# Mutating a minibinder against a cytoplasmic protein

The target is a cytoplasmic protein, or possibly one domain of it: MQTFLPYADFEKTAKCLDWRRLGNQRVEAMLIIKNLEGERDSWYHHPAVQMWRGYIDALKLYFNVISKEWEHRGFEHNLGYYDVDSEQMEFPPWLGDELFHKSHKSNLLRKDPDFYSQYGWDVPADLDYVWPIEQNR

The starting binder is: QKKMSFEDLKEFAEDVAEDNPDEDPEDLKELIEEFFEYLFKDFSGNPNPKDPDEYKKVYIEAIRYFYKYINKNDDQ

In silico complex, binder last:
């Protein structure tokens, strides 16, 4: 379970993801949103859920941006869109943390080195995820 | 238009396990089952749109693979 963020900018993130990560990320983000809304609670304490607590509208924006890129690439999107007010949006304080985003670049390089090498990220491919919540899961 | 193969679903299931090494295996099972349920609904035009039962079978096989994968980790 992860919301991939090689960049703080959601559109830049969406545009850089390979099609498999992009497609799966829509479902992962939606499941985290459902957990935060109380529809699911079996993995509520997971760091990927906890890091968005208090920022569900920002996560909904992330889902919408990821989903728009998916459709722009010519894929069907049948999961819908959220209605969000991006002008009044509050973003999590960890968004823009260099070590956080570096750890996500490192993980993507590890998952698909042939694809992600094109971006010239100067990071090792063996970093652990940085979780903004100090809970190792 | 590209669609998830069985190998792509296996890769995703392995990624979930590797990204959540300390998570309770029962919670991971519940997570992957719900993930694949929604992924199946989203990809309504499966790799064989004339055979929706075959498409569902691919997801069931990926879930069974995941259960074996996480039980292997329990032996460690």
């Amino acid at each position: 379970m992860q919301t991939f963020l090689p960049y703080a900018d959601f559109e830049k993130t969406a545009k850089c993801l390979d099609w498999r990560r992009l497609g799966n990320q829509r479902v992962e983000a939606m499941l985290i949103i459902k957990n935060l809304e109380g529809e699911r609670d079996s993995w509520y304490h997971h760091p990927a859920v906890q890091m968005w607590r208090g920022y569900i509208d920002a996560l909904k924006l992330y889902f919408n941006v990821i989903s728009k890129e998916w459709e722009h690439r010519g894929f069907e999107h049948n999961l819908g869109y959220y209605d969000v007010d991006s002008e009044q949006m509050e973003f999590p304080p960890w968004l823009g943390d260099e070590l956080f985003h570096k750890s996500h670049k490192s993980n993507l390089l590890r998952k698909d080195p042939d694809f992600y090498s094109q971006y010239g990220w100067d990071v090792p491919a063996d970093l652990d995820y940085v979780w903004p919540i100090e809970q190792n899961r | 238009q590209k669609k998830m193969s069985f190998e792509d679903l296996k890769e995703f299931a392995e990624d979930v396990a590797e990204d959540n090494p300390d998570e309770d295996p029962e919670d991971l099972k519940e997570l992957i089952e719900e993930f694949f349920e929604y992924l199946f609904k989203d990809f309504s035009g499966n790799p064989n749109p004339k055979d929706p039962d075959e498409y569902k079978k691919v997801y069931i096989e990926a879930i069974r693979y995941f259960y074996k994968y996480i039980n292997k980790n329990d032996d460690q």

All structures and effects here are model predictions, untested by experiment.

## Round 1: Pro21 to Glu, Asp27 to His, Glu34 to Asp, Phe43 to Met

Q: If built, would this variant outbind the baseline, our best binder so far?

A: Probably not; they are predicted to be even, so the starting design stays. The binder's shorter Asp34 still reaches target Arg40 for a salt bridge, and His27 hydrogen-bonds to the backbone of target Ser42. Glu21 and Met43 make no lasting contact.

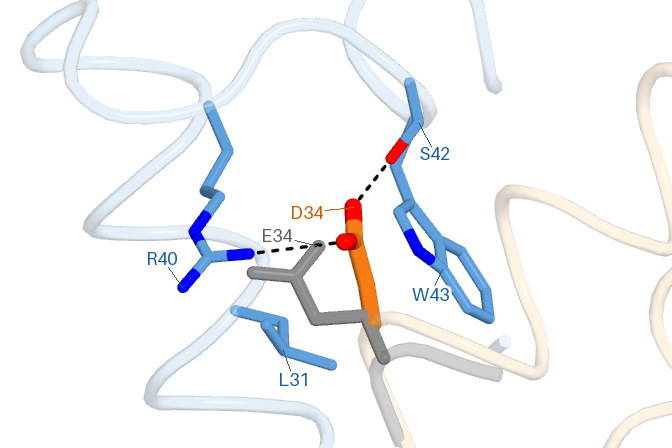
Glu34 to Asp near target Leu31 and Arg40, with the old side chain gray, the new one orange and target residues blue. In every panel, a dashed line is a polar contact in that particular model; the text follows the consensus of the predictions, so the two can differ.

## Round 2: Asp8 to Glu, Phe12 to Met, Glu34 to Leu

Q: Do these mutations weaken binding?

A: Yes, in the prediction, and the baseline stays. The variant cannot be placed reliably, so its contacts are unknown. Leucine cannot replace Glu34's salt bridge to target Arg40, a possible cost, though the Asp8 and Phe12 changes may also matter.

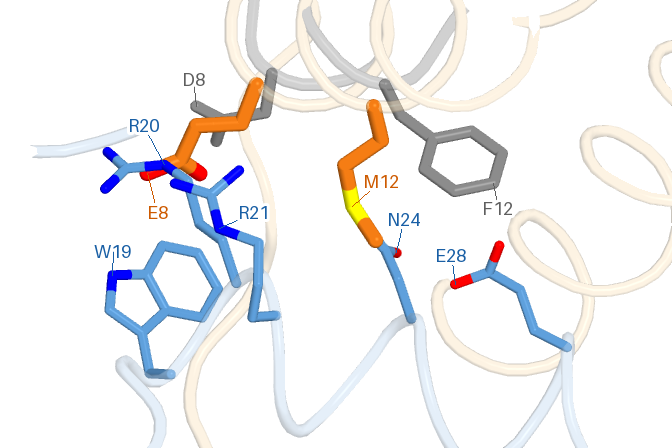
Phe12 to Met and Asp8 to Glu, laid onto the earlier pose, near target Arg20, Asn24 and Glu28.

## Round 3: Pro21 to Met, Phe35 to Tyr, Ser44 to Thr

Q: Could you tell me whether this makes a weaker binder?

A: Not weaker, just equivalent in the model; nothing carries forward. On the binder's second helix, Tyr35 keeps most of phenylalanine's packing and adds a hydrogen bond to target Asn24, but leaves target Glu28. Met21 and Thr44 have no steady partner.

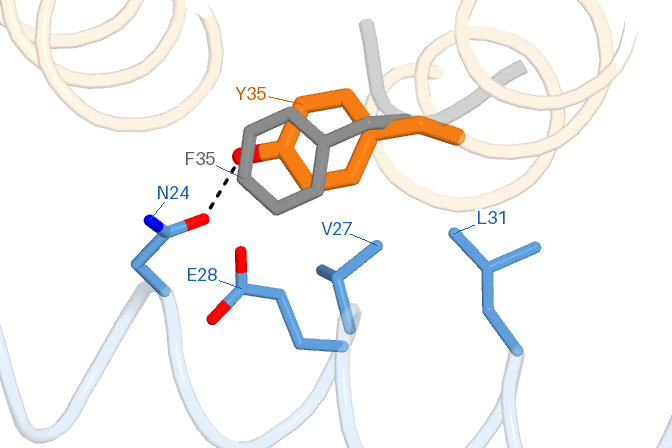
Phe35 to Tyr among target Asn24, Val27, Glu28 and Leu31.

## Round 4: Lys41 to Leu, Asp42 to Tyr, Ser44 to Asn

Q: What happens to binding with these mutations?

A: It probably deteriorates, and they are dropped. In the baseline, Asp42 on the second helix pairs with target Arg26 and hydrogen-bonds with target Asn78. The new pose is uncertain, but losing that charge is a plausible cause, since Lys41 and Ser44 hardly engage the target.

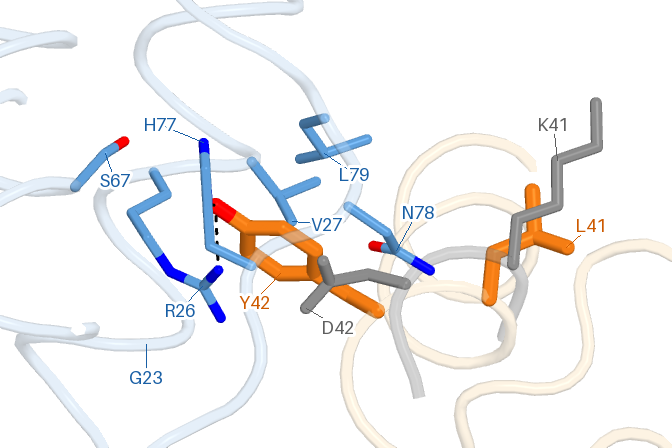
Asp42 to Tyr and Lys41 to Leu near target Arg26, Asn78 and Leu79.

## Round 5: Glu11 to Gln, Phe12 to Asp, Asp19 to Glu, Tyr38 to Lys

Q: Does this set tend to improve or spoil binding?

A: It is predicted to spoil it, so the baseline holds. Gln11 gives up the salt bridge to target Arg21, Glu19 sits near the like charge of target Glu28, and Lys38 loses tyrosine's packing on target Leu31 and Lys34. Asp12's new salt bridge to target Arg20 apparently cannot compensate.

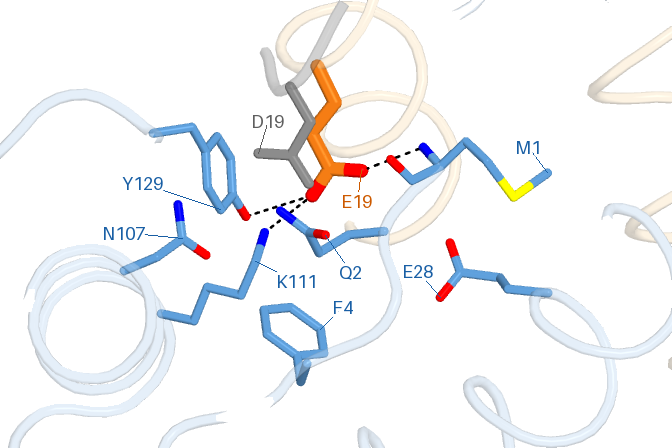
Asp19 to Glu near target Met1, Glu28, Lys111 and Tyr129.

## Round 6: Lys2 to Ile, Leu39 to Thr, Asp42 to Leu

Q: Would ordering this variant give me a better binder?

A: No, a worse one is expected, and it is set aside. No trustworthy pose emerges. Leucine is close to aspartate in size but cannot pair with target Arg26, suggesting that charge matters at 42, although the other mutations may contribute.

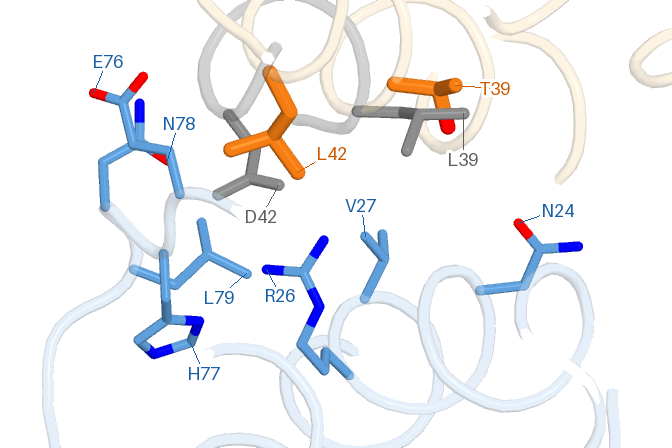
Asp42 to Leu and Leu39 to Thr near target Arg26, Val27 and Asn78.

## Round 7: Phe12 to Tyr, Asn20 to Val, Glu23 to Ser

Q: If made, would this variant beat the baseline?

A: Probably not; a predicted tie leaves the baseline in place. Tyr12, on the first helix, gains a hydrogen bond to the backbone of target Arg20, while Val20 in the following loop loses one to target His46. The binder's Asp19 also loses its salt bridge, so gains and losses may cancel.

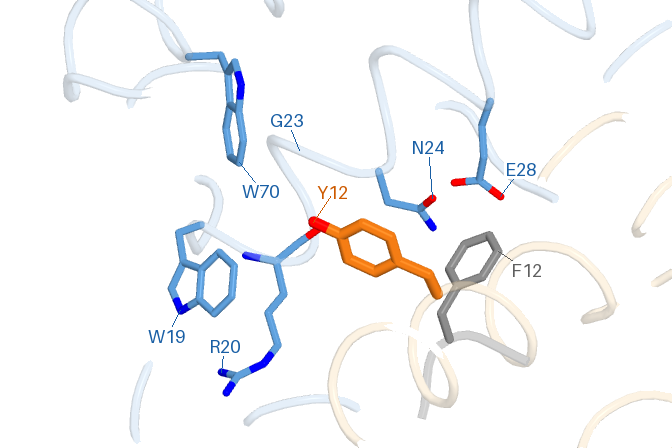
Phe12 to Tyr beside target Arg20 and Asn24.

## Round 8: Gln1 to His, Asp22 to Ser, Phe35 to Val, Ser44 to Leu

Q: Do these mutations weaken binding?

A: No, predicted binding looks unaffected, and none is kept. Of the target residues that Phe35 covers, Val35 retains only Val27. Meanwhile the binder's Asn20, Glu23 and Asp27 pick up target Trp43. The large ring at 35 appears dispensable.

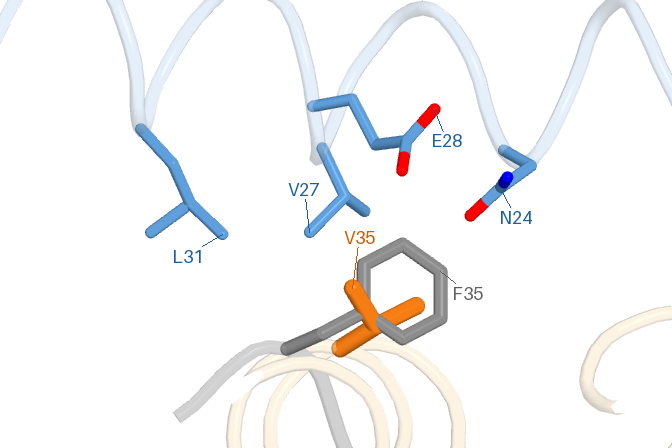
Phe35 to Val facing target Val27 and Leu31.

## Round 9: Gln1 to Lys, Asp15 to Thr, Asp27 to Glu

Q: Might this combination make a weaker binder?

A: Not weaker, just equivalent by prediction, so the baseline remains. Thr15 trades salt bridges with target Arg21 and Lys111 for packing on target Arg20 and Arg21. Lys1 gains a salt bridge to target Glu71, perhaps offsetting that loss.

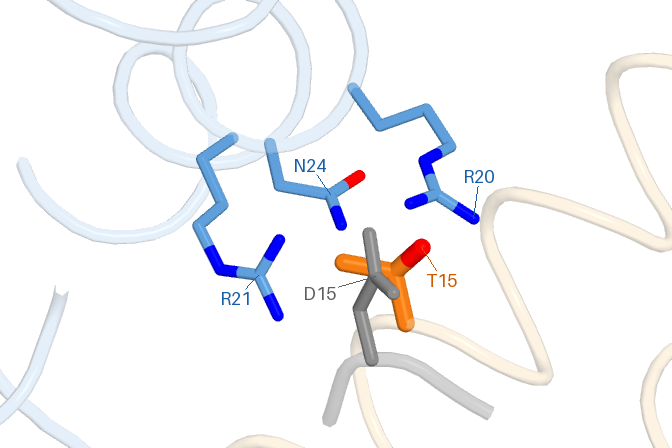
Asp15 to Thr near target Arg20 and Arg21, with the old binder laid onto the new pose.

## Round 10: Asp8 to Asn, Phe12 to Leu, Asp42 to Asn

Q: What happens to binding when the binder carries these?

A: It probably deteriorates sharply, and the variant is discarded. The model finds no dependable pose. Asparagine keeps aspartate's shape without its charge, so the likely costs are the salt bridges to target Arg20 and Arg26; Leu12's share is unknown.

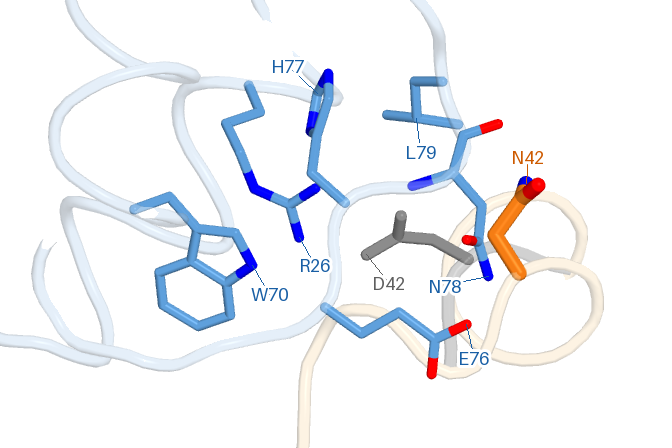
Asp42 to Asn near target Arg26 and Asn78.

## Round 11: Glu23 to Lys, Glu34 to Gln, Asp42 to Arg

Q: Do these substitutions tend to improve or spoil binding?

A: They are predicted to spoil it badly and are left behind. The pose is unresolved, but Gln34 removes the charge facing target Arg40, and Arg42 would put a positive charge beside target Arg26, plausibly repelling it.

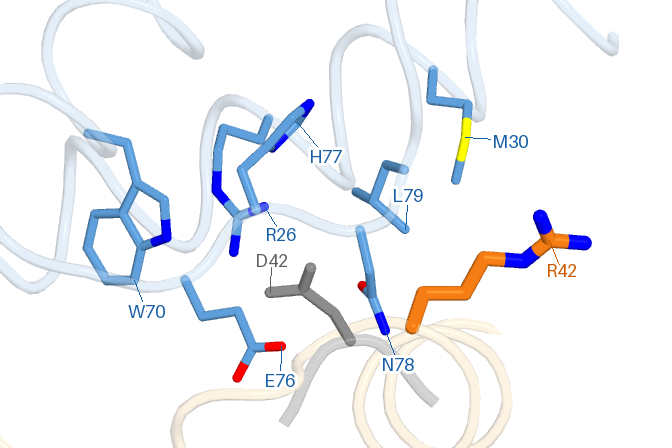
Asp42 to Arg near target Arg26, Asn78 and Leu79.

## Round 12: Lys2 to Pro, Glu23 to Leu, Tyr38 to Leu

Q: Would ordering this one give me a better binder?

A: No, an equivalent one is expected, so the baseline stands. Leu38 covers target Met30, Leu31 and Lys34 as tyrosine does, and adds Val27, suggesting that nonpolar bulk suffices here. Pro2 preserves the contact with target Phe75.

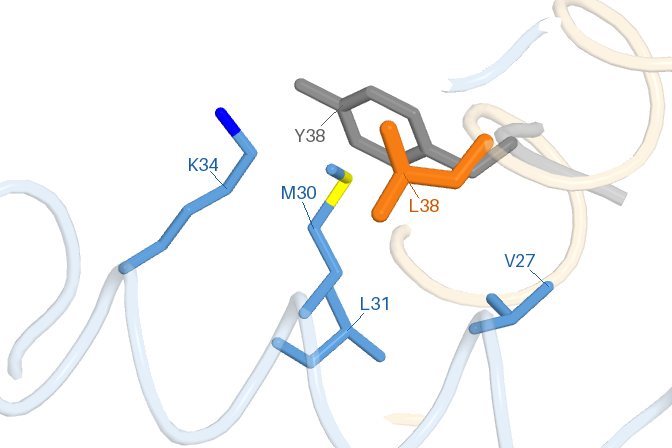
Tyr38 to Leu against target Val27, Met30, Leu31 and Lys34.

## Round 13: Phe35 to Ile, Leu39 to Phe, Asp42 to Trp

Q: Assuming it were built, would this variant outbind the baseline?

A: Probably not; it is predicted to fall short and is dropped. Its placement is unreliable. Trp42 again removes the partner of target Arg26, and large rings at 39 and 42 may crowd the interface.

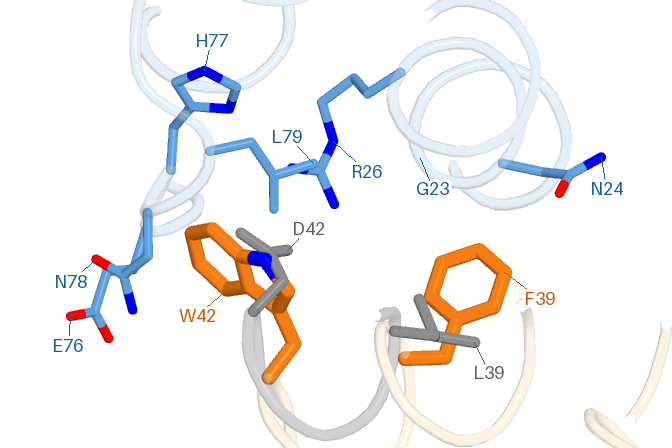
Asp42 to Trp and Leu39 to Phe near target Asn24, Arg26 and Asn78.

## Round 14: Phe12 to Met, Phe35 to Ala, Ile63 to Leu, Asn73 to Arg

Q: Do these mutations weaken binding?

A: No, they strengthen predicted binding, and all four enter the baseline. Met12 keeps contact with target Asn24, Ala35 only grazes target Val27, and Leu63 and Arg73 on the third helix have no steady target partner. The binder's Asn20, Glu23 and Asp27 gain target Trp43, but that also happens in round 8 without benefit, so the contacts do not fully explain the gain.

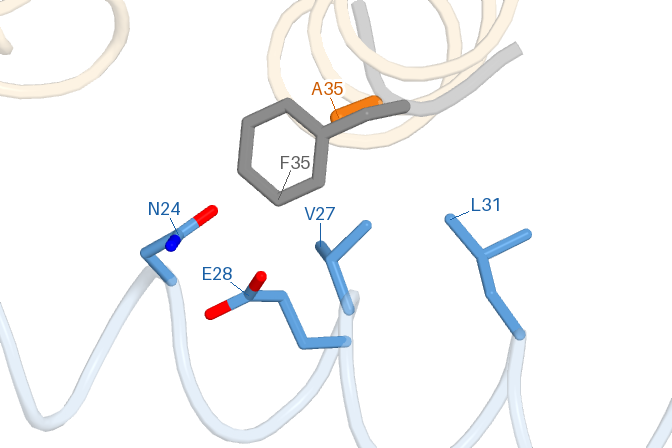
Phe35 to Ala opposite target Asn24, Val27, Glu28 and Leu31.

## Round 15: Asp15 to Glu, Glu30 to Gln, Leu39 to Ile

Q: Could you tell me whether this makes a weaker binder?

A: Yes, weaker in the model, so round 14's design stays. Glu15 forms salt bridges with both target Arg21 and Lys111, yet Ile39 and the binder's Tyr38 lose their packing on target Val27. That loss may outweigh the added charge pairing.

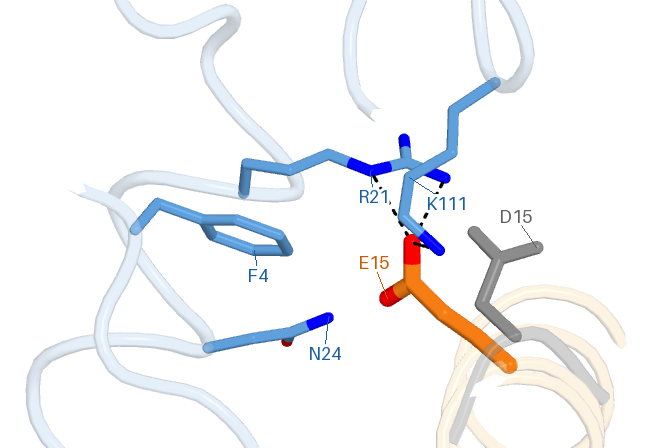
Asp15 to Glu near target Arg21 and Lys111.

## Round 16: Gln1 to Asn, Asp15 to Ser, Leu31 to Gln

Q: What happens to binding with these three mutations?

A: It probably improves greatly, and this becomes the baseline. Ser15 replaces a salt bridge with hydrogen bonds to target Arg21 and Lys111. Gln31 leaves target Met1, stays against target Trp43 and adds a hydrogen bond to target Arg40. Asn1 lets go of target Phe75. Neutral polar groups seem to suit these basic partners, though no mutation is tested alone.

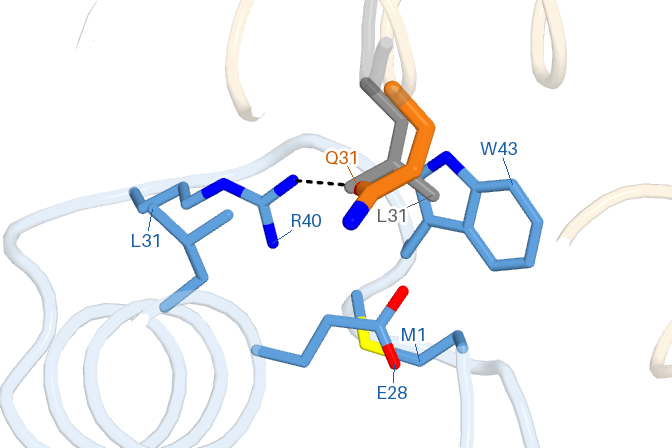
Leu31 to Gln near target Met1, Arg40 and Trp43.

## Round 17: Asp8 to Arg, Glu11 to Asp, Asn20 to Phe, Glu23 to Ile

Q: Does this set tend to improve or spoil binding?

A: It is predicted to spoil it severely and is not adopted. The binder shifts. Arg8 makes new contacts, but loses the salt bridge to target Arg20 and approaches positive target Arg26. Phe20 drops the hydrogen bond to target His46, and Ile23 leaves target Trp43. Asp11 pairs with target Arg20 and Arg21, apparently not enough to compensate.

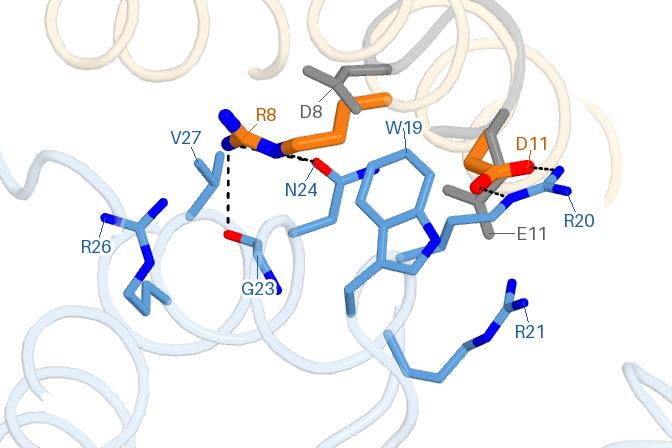
Asp8 to Arg and Glu11 to Asp near target Arg20, Arg21 and Arg26, with the old binder laid onto the new pose.

## Round 18: Lys2 to Arg, Asp8 to Asn, Ser15 to Gly, Asp27 to Asn

Q: Would ordering this variant give me a better binder?

A: No, a worse one is expected, and the baseline holds. Asn8 offers target Arg20 a hydrogen bond in place of a salt bridge, Gly15 loses serine's hydrogen bonds, and Arg2 leaves target Trp19. Asn27 keeps aspartate's contacts, making it the least likely cause.

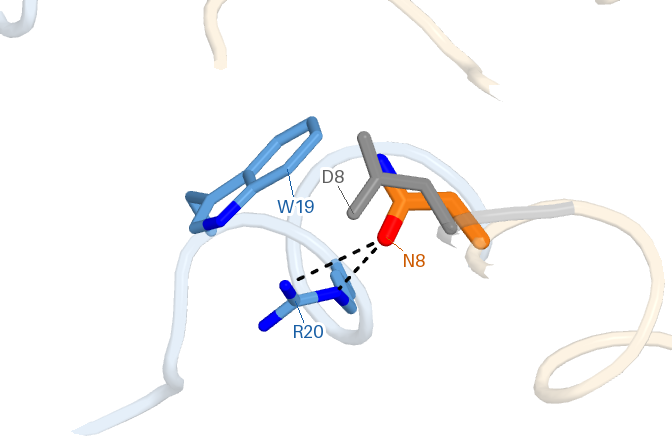
Asp8 to Asn beside target Trp19 and Arg20.

## Round 19: Asp22 to Tyr, Asp27 to Met, Leu28 to Ile, Glu34 to Asp

Q: If built, would this variant beat the baseline?

A: Probably not; it is predicted to fall far short and is dropped. Tyr22 gains target His45, His46 and Pro47, and Asp34 retains target Arg40. However, Met27 and Ile28 lose their hold on target Trp43, and the binder's Glu11 switches from target Arg21 to Arg20. Uncovering the tryptophan is a plausible cost.

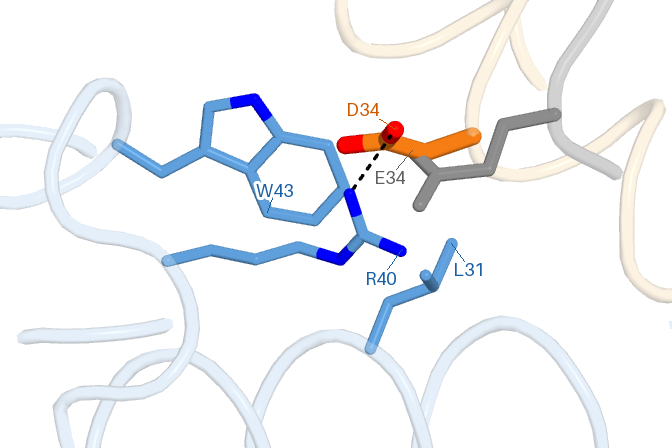
Glu34 to Asp near target Leu31, Arg40 and Trp43.

## What this target wants from a binder

The best design comes from round 16, with predicted binding far better than at the start: NKKMSFEDLKEMAESVAEDNPDEDPEDLKEQIEEAFEYLFKDFSGNPNPKDPDEYKKVYIEALRYFYKYINKRDDQ

It carries Gln1 to Asn, Phe12 to Met, Asp15 to Ser, Leu31 to Gln, Phe35 to Ala, Ile63 to Leu and Asn73 to Arg. Since mutations always come in groups, the roles of single positions are inferences.

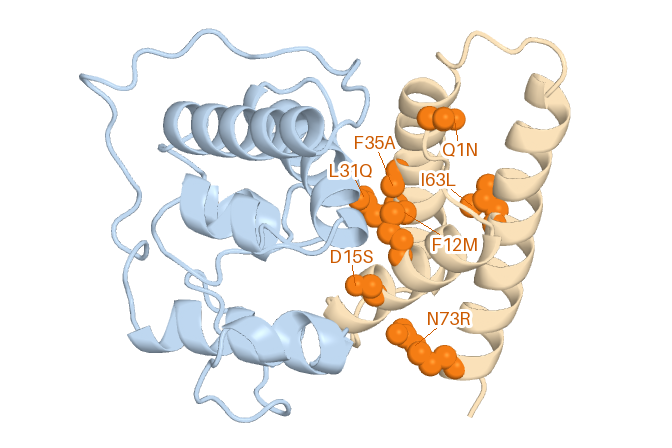
The final complex, with the target pale blue, the binder pale orange and side chains that differ from the start as orange spheres.

The predictions favor acidic binder residues facing the target's positive charges: Asp8 for Arg20, Glu11 for Arg21, Asp19 for Lys111, Glu34 for Arg40 and Asp42 for Arg26. Every variant that replaces Asp8 or Asp42 fares worse. At binder positions 15 and 31, they favor neutral hydrogen bonders, serine and glutamine.

They also favor covering the target's nonpolar patches. Binder positions 20, 23, 27, 28 and 31 surround target Trp43, while Tyr38 and Leu39 cover target Val27. The binder's Lys2 and Met4 lie on target Trp19, and its Phe43 on target Trp70 and Phe75. Positions 12 and 35 need no aromatic ring.

The predictions argue against removing the acids, placing positive charge near target Arg26, or giving up packing on target Val27 and Trp43 for new contacts elsewhere.